The target is the sigma factor-binding protein Crl from Pseudaeromonas.

Target sequence: MSAMHPNGRHTQDAFMQLGPYLRPEQSDSQRYFFDCLEVCLNLKHEPELREFWGWWLELTPCDSGFAMKSEFGLFSKEGIWEACTPPAKHKAALGASRQQFLGRLEALLTKWQMALVESRPAPASQPDEQPSAEPA

Starting antibody Fv, numbered sequentially along each chain: VH: QVQLVESGGGLVQPGRSLRLSCAASGFTISDHAMHWVRQVPGKGLEWVSGISVYGSVTVYADFVKGRFTIARDNAKNSLFLQMNSLRAEDTALYYCAKPGGVLFRINGPMDVWGQGTTVTVSS VL: AIQMTQSPSSLSASVGDRVTITCRTSQTINKYLNWYQQKPGKAPKLLIYDASTLQSGVPSRFSGSGYGTDFTLTISSLQPEDFATYFCQQSYSLLLAFGQGTKVEIK

All structures and binding effects described here are computed, and none has been measured.

The first variant combines heavy-chain G55Y with light-chain L94F. G55, in CDR-H2, only grazes target E106, while L94, in CDR-L3, rests against T110 on the same target helix. The pair is predicted to be deleterious. No reliable pose emerges, and either aromatic ring may be too bulky this close to the helix. The starting antibody remains the working design, on which each variant is built.

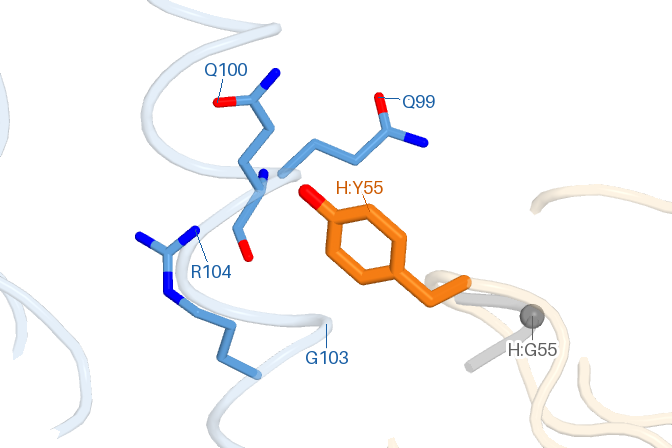
Heavy-chain G55Y near target Q99, G103 and R104, with the old side chain gray, the new one orange and target residues blue. The close-ups each come from a single predicted structure, whose polar contacts are dashed; the text counts only contacts that most of the models share.

Next come heavy-chain V102Y and light-chain Y32F. V102, in CDR-H3, packs against V117 on a target strand, and Y32, in CDR-L1, lies against target M1 and hydrogen bonds to its backbone. This variant ranks worse. Its placement is uncertain, although phenylalanine necessarily lacks the hydroxyl that tyrosine offers for hydrogen bonding.

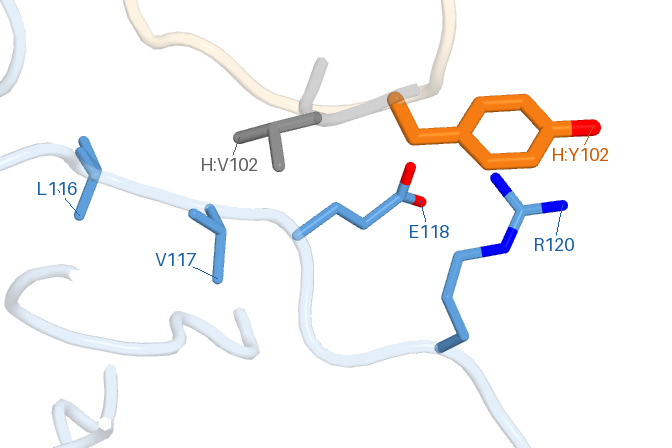
Heavy-chain V102Y beside target L116, V117, E118 and R120.

Light-chain Y32F, at the M1 contact, is now paired with heavy-chain G101P, at a CDR-H3 position with no lasting target contact. Predicted affinity decreases, and the complex cannot be modelled with confidence. The shared Y32F may contribute to both losses, but proline could also force CDR-H3 into an unsuitable shape.

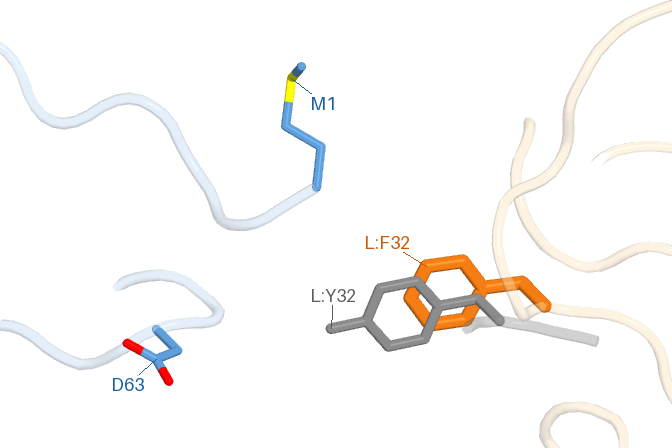
Light-chain Y32F with target M1 and D63.

Heavy-chain Y54R and F104Y alter two aromatic residues. Y54, in CDR-H2, lies along target Q99, L102 and E106, with a backbone hydrogen bond to E106. F104, in CDR-H3, covers target M68, L116, V117 and E118. The result ranks worse and has no dependable pose. Both substitutions add polarity against partly hydrophobic surfaces, but their effects cannot be separated.

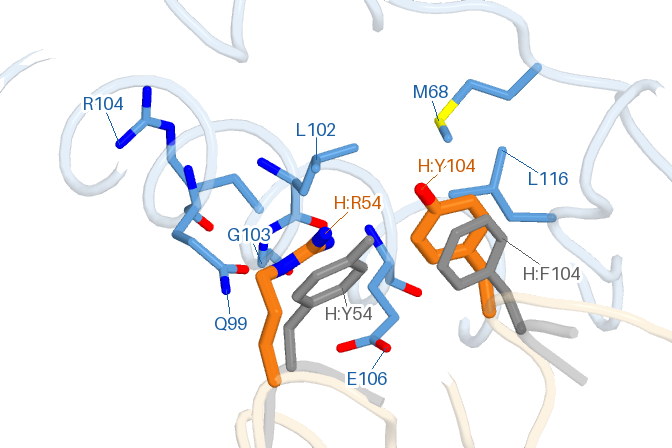
Heavy-chain Y54R and F104Y among target M68, Q99, L102, E106 and L116.

Heavy-chain S56G is combined with F104K. S56, in CDR-H2, packs on target G103 and hydrogen bonds to its backbone and to E106, while F104 covers the patch around M68 and L116. Predicted affinity increases greatly, and this becomes the working design.

The pose shifts. G56 bonds to E106 through its backbone, heavy-chain Y54 reaches target L116, and heavy-chain R105 leaves target A115. K104 makes no consistent contact, so its contribution is unexplained. Glycine may let CDR-H2 settle more closely around the glutamate, though neither substitution can be credited alone.

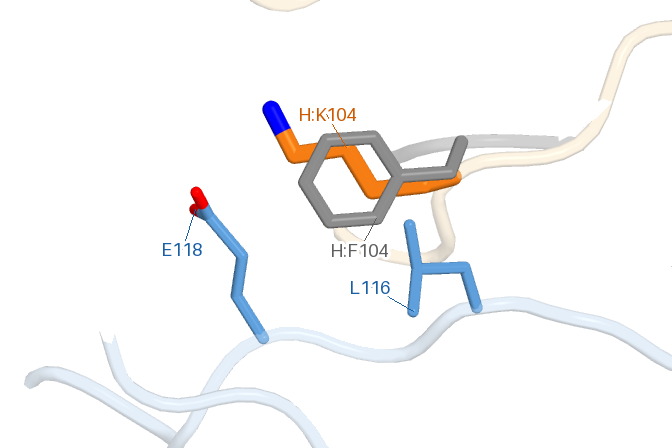
Heavy-chain F104K with target L116 and E118.

The next substitutions are heavy-chain L103I and light-chain Y49L. L103, in CDR-H3, just brushes target V117, and the framework residue Y49 has no stable contact. The combination is predicted to be beneficial, and both are carried forward.

I103 packs against target S64 and V117, while L49 stays clear of the target. In the adjusted pose, heavy-chain K104 packs on L116 and pairs with it backbone to backbone, and R105 regains A115. Isoleucine, branched at its β carbon, favors an extended backbone and may help align CDR-H3 with the target strand. An indirect effect of L49 remains possible.

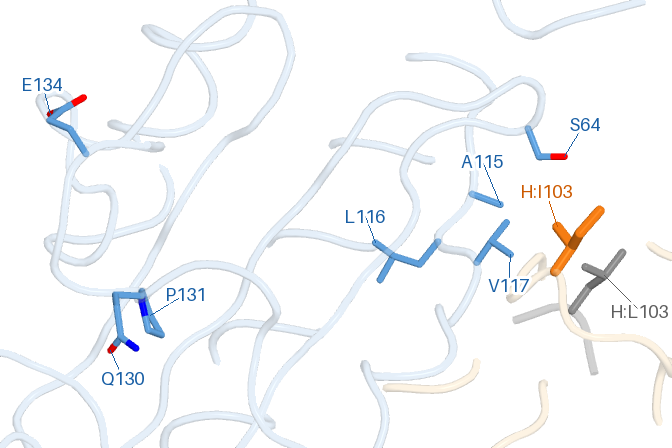
Heavy-chain L103I near target S64, A115, L116 and V117.

Heavy-chain G55R is tried with K104F. In the working design, G55 makes a backbone hydrogen bond to target E106, and K104 both holds L116 and forms a salt bridge with E118. The variant ranks far worse, with no trustworthy pose. Phenylalanine cannot make the salt bridge, and arginine, like the earlier tyrosine at 55, may disturb a turn that needs glycine.

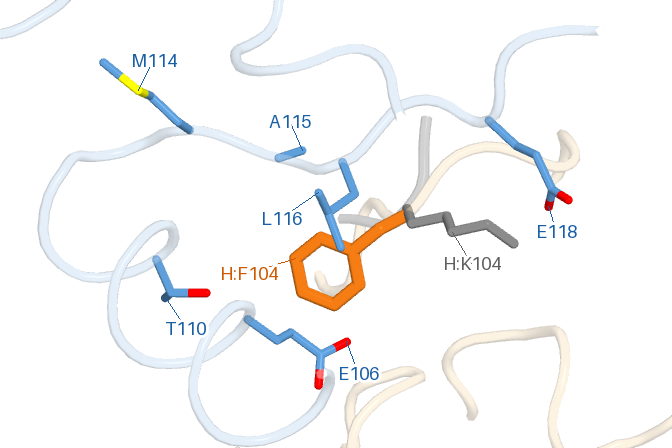
Heavy-chain K104F near target A115, L116 and E118.

Heavy-chain S52H and Y54F are joined by light-chain Y32N. S52, in CDR-H2, touches and hydrogen bonds to target E106. Y54 packs on Q99, L102, E106 and L116, with backbone hydrogen bonds to Q99 and E106, and Y32 now hardly reaches M1. Together the substitutions are predicted to be strongly deleterious. The pose is unresolved, so crowding of E106 by histidine is only one candidate cause.

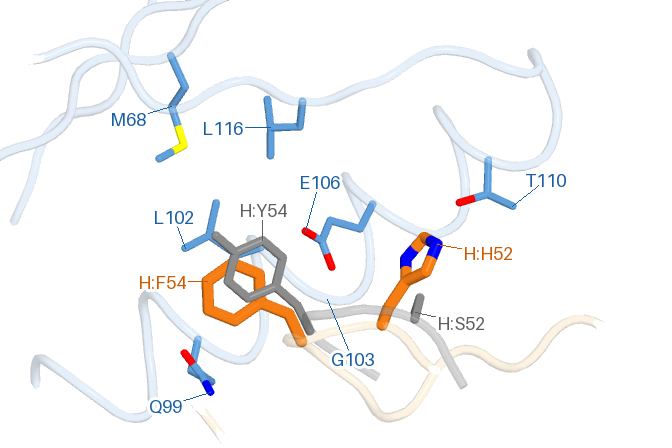
Heavy-chain Y54F and S52H near target Q99, L102, E106 and L116.

Heavy-chain Y54L and R105K involve both binding loops. Y54 bridges the target helix and L116, while R105, in CDR-H3, packs on A115 and hydrogen bonds to the backbone of S64. Predicted affinity falls sharply, and no convincing complex is found. Leucine lacks the broad face of tyrosine, and lysine keeps the charge of arginine without its reach or hydrogen-bonding geometry. Either difference could matter.

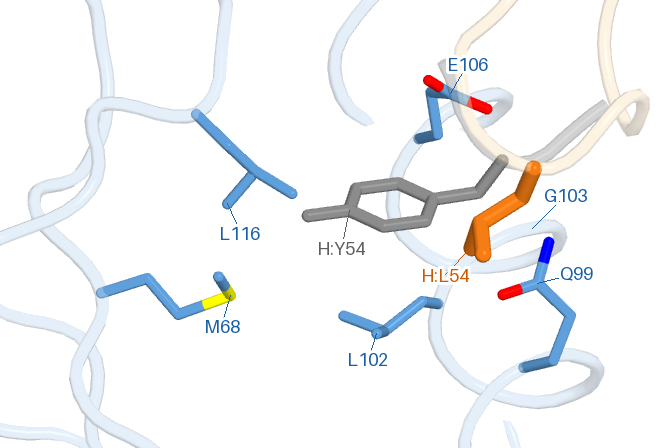
Heavy-chain Y54L among target M68, Q99, L102, E106 and L116.

Heavy-chain S52Q and G56Y replace two residues that hydrogen bond to target E106, the glycine doing so through its backbone. This pair ranks far worse. No clear pose is available to inspect, but larger side chains could keep the loop from closing around the glutamate.

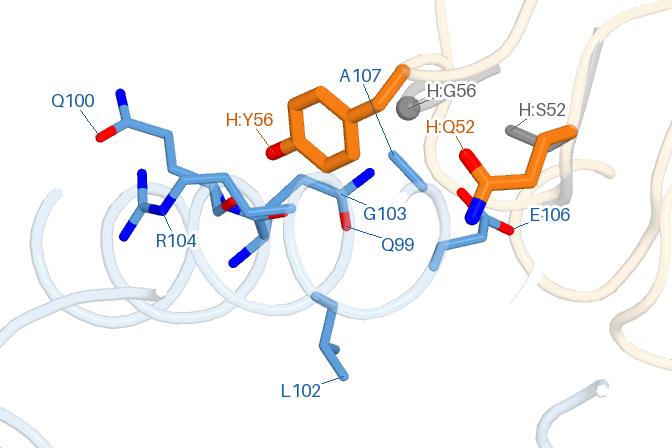
Heavy-chain G56Y and S52Q near target G103, E106 and A107.

The same two E106 contacts are changed by heavy-chain S52K and G56P. A large decrease in affinity is predicted, again without a settled pose. Lysine might seem a natural partner for glutamate, but it needs room, and proline has no backbone NH to donate a hydrogen bond.

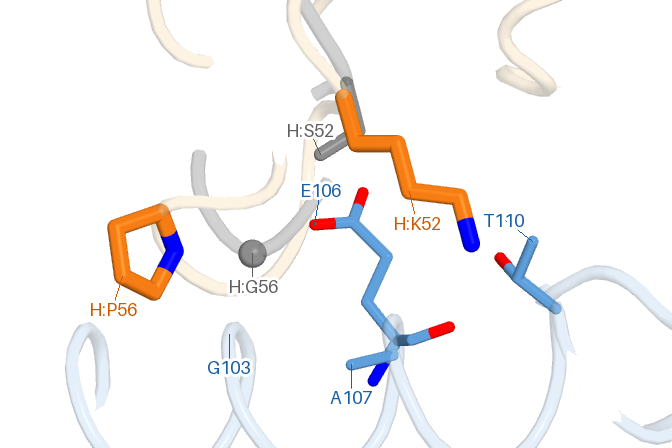
Heavy-chain S52K and G56P with target G103, E106, A107 and T110.

Heavy-chain Y54F returns alongside R105Y. Y54 spans target Q99, L102, E106 and L116, and R105 contacts S64 and A115. The prediction is strongly deleterious, and the binding mode is uncertain. Phenylalanine preserves the ring and the backbone groups at 54, so the loss may reflect the missing hydroxyl, the missing arginine, or both.

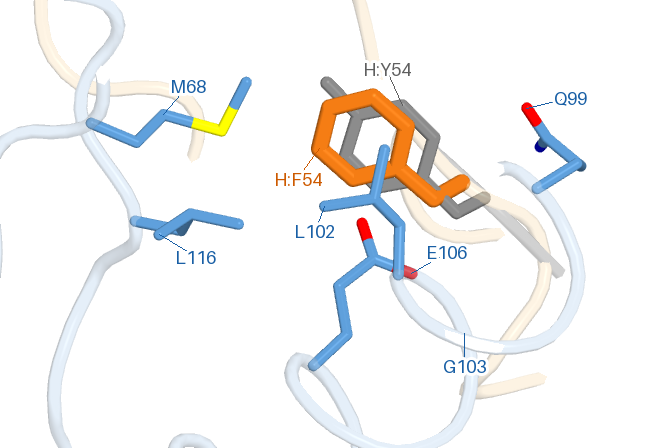
Heavy-chain Y54F near target M68, Q99, L102 and L116.

Heavy-chain S52F and G56S are combined with light-chain N30R. S52 and G56 both bond to target E106, whereas N30, in CDR-L1, has no regular contact. The variant ranks far worse and yields no credible pose. Every enlargement at 52 has now accompanied a loss, which suggests limited space. Restoring serine at 56 may also undo part of the earlier gain.

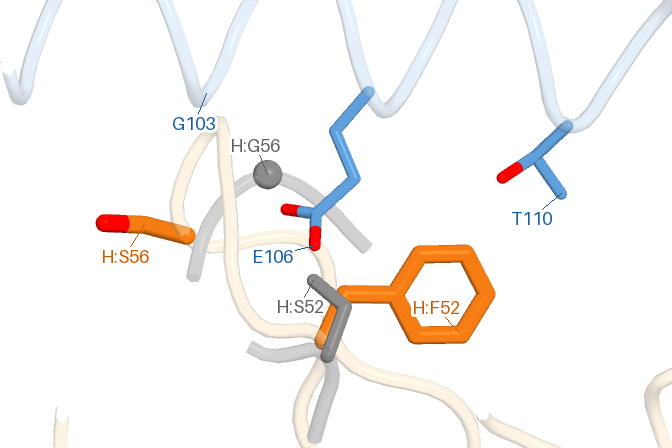
Heavy-chain S52F and G56S beside target G103, E106 and T110.

Heavy-chain S52G, V53N and V102R are introduced together. S52 hydrogen bonds to target E106, as does the backbone of its CDR-H2 neighbor V53, while V102 only skims L116, V117 and E118. Predicted affinity increases, and all three enter the working design.

G52 scarcely contacts E106, but N53 keeps the backbone bond. R102 packs on target R120 and hydrogen bonds to the backbones of E118 and R120. As the pose moves, heavy-chain V57 gains contact with E106 and framework N74 with Q99, while Y54 loses L116 and its bond to Q99. The serine hydroxyl at 52 thus appears dispensable here. Arginine's long, flexible side chain may reach backbone carbonyls that valine and tyrosine cannot engage, though the gain belongs to the set.

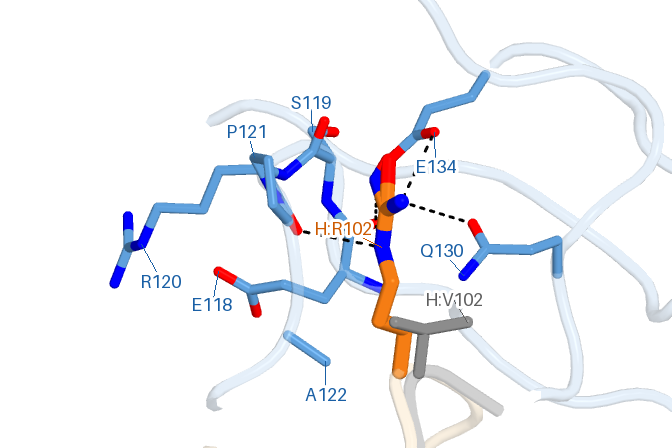
Heavy-chain V102R near target E118, S119 and R120.

Heavy-chain G100N and K104Y both fall in CDR-H3. G100 has no persistent target contact, while K104 pairs with the backbone of L116, packs against it and forms the salt bridge to E118. Predicted affinity drops steeply. Neither new residue holds the target, and in the shifted pose heavy-chain I103 trades S64 for P131. Losing the lysine's contacts is a likely cause, although asparagine may also reshape the loop.

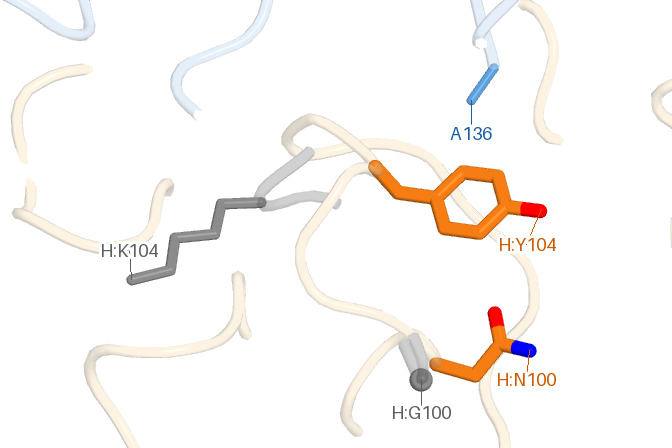
Heavy-chain K104Y and G100N with target A136.

Heavy-chain I103L is paired with R105I. I103 packs on target S64, and R105 on A115. This variant ranks far worse. The pose shifts, with L103 against A115 and V117 and I105 still against A115. Since packing persists, the contacts do not readily explain so large a loss, but it agrees with the earlier results favoring isoleucine at 103 and arginine at 105.

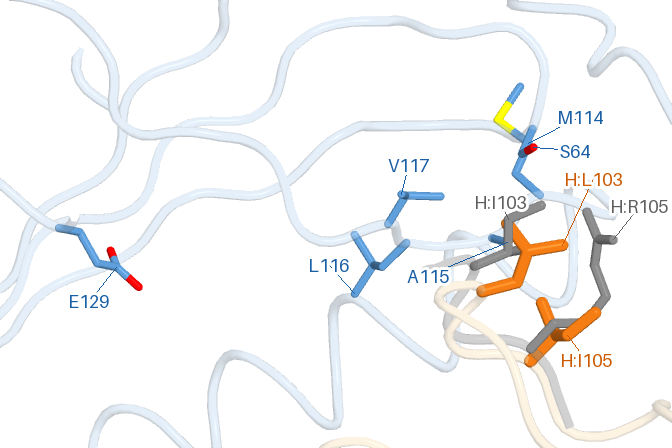
Heavy-chain I103L and R105I near target S64, A115 and V117.

The best design overall is the one formed by adding heavy-chain S52G, V53N and V102R to heavy-chain S56G, L103I and F104K and light-chain Y49L. It ranks far better than the starting antibody, and its interface is predicted with confidence.

Final sequence: VH: QVQLVESGGGLVQPGRSLRLSCAASGFTISDHAMHWVRQVPGKGLEWVSGIGNYGGVTVYADFVKGRFTIARDNAKNSLFLQMNSLRAEDTALYYCAKPGGRIKRINGPMDVWGQGTTVTVSS VL: AIQMTQSPSSLSASVGDRVTITCRTSQTINKYLNWYQQKPGKAPKLLILDASTLQSGVPSRFSGSGYGTDFTLTISSLQPEDFATYFCQQSYSLLLAFGQGTKVEIK

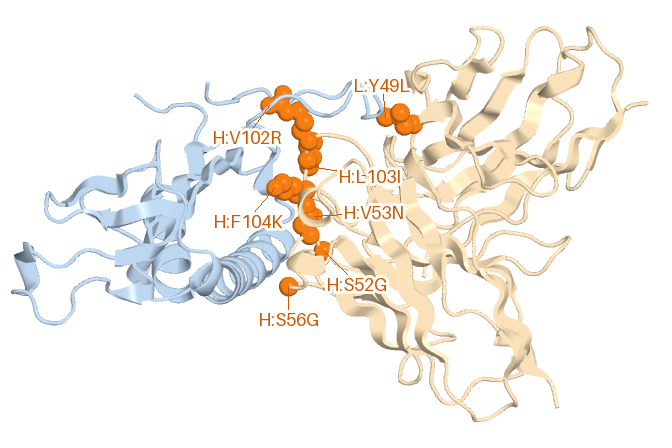
The final complex, with the target pale blue, the binder pale orange and side chains that differ from the start as orange spheres.

On the target helix, the predictions favor a compact CDR-H2 that surrounds E106 with backbone hydrogen bonds from heavy-chain positions 53 to 56, with glycine at 52, 55 and 56. Heavy-chain Y54 supplies a ring against L102, N74 hydrogen bonds to Q99, and heavy-chain V57 and light-chain L94 provide aliphatic packing around T110.

Along the target strand and adjoining loops, they favor a positively charged CDR-H3. Heavy-chain R102 reaches the backbone of E118 and R120, I103 packs on S64, K104 pairs with L116 and balances the charge of E118, and R105 lies on A115. Heavy-chain D31 remains near the like charge of E118, a possible weakness left untested.

The predictions disfavor bulk at heavy-chain 52, 55 or 56, proline at 56, aromatics in place of K104, and replacement of Y54 or R105. Because every variant carries several substitutions, these preferences are inferred from combinations and remain less certain for any single residue.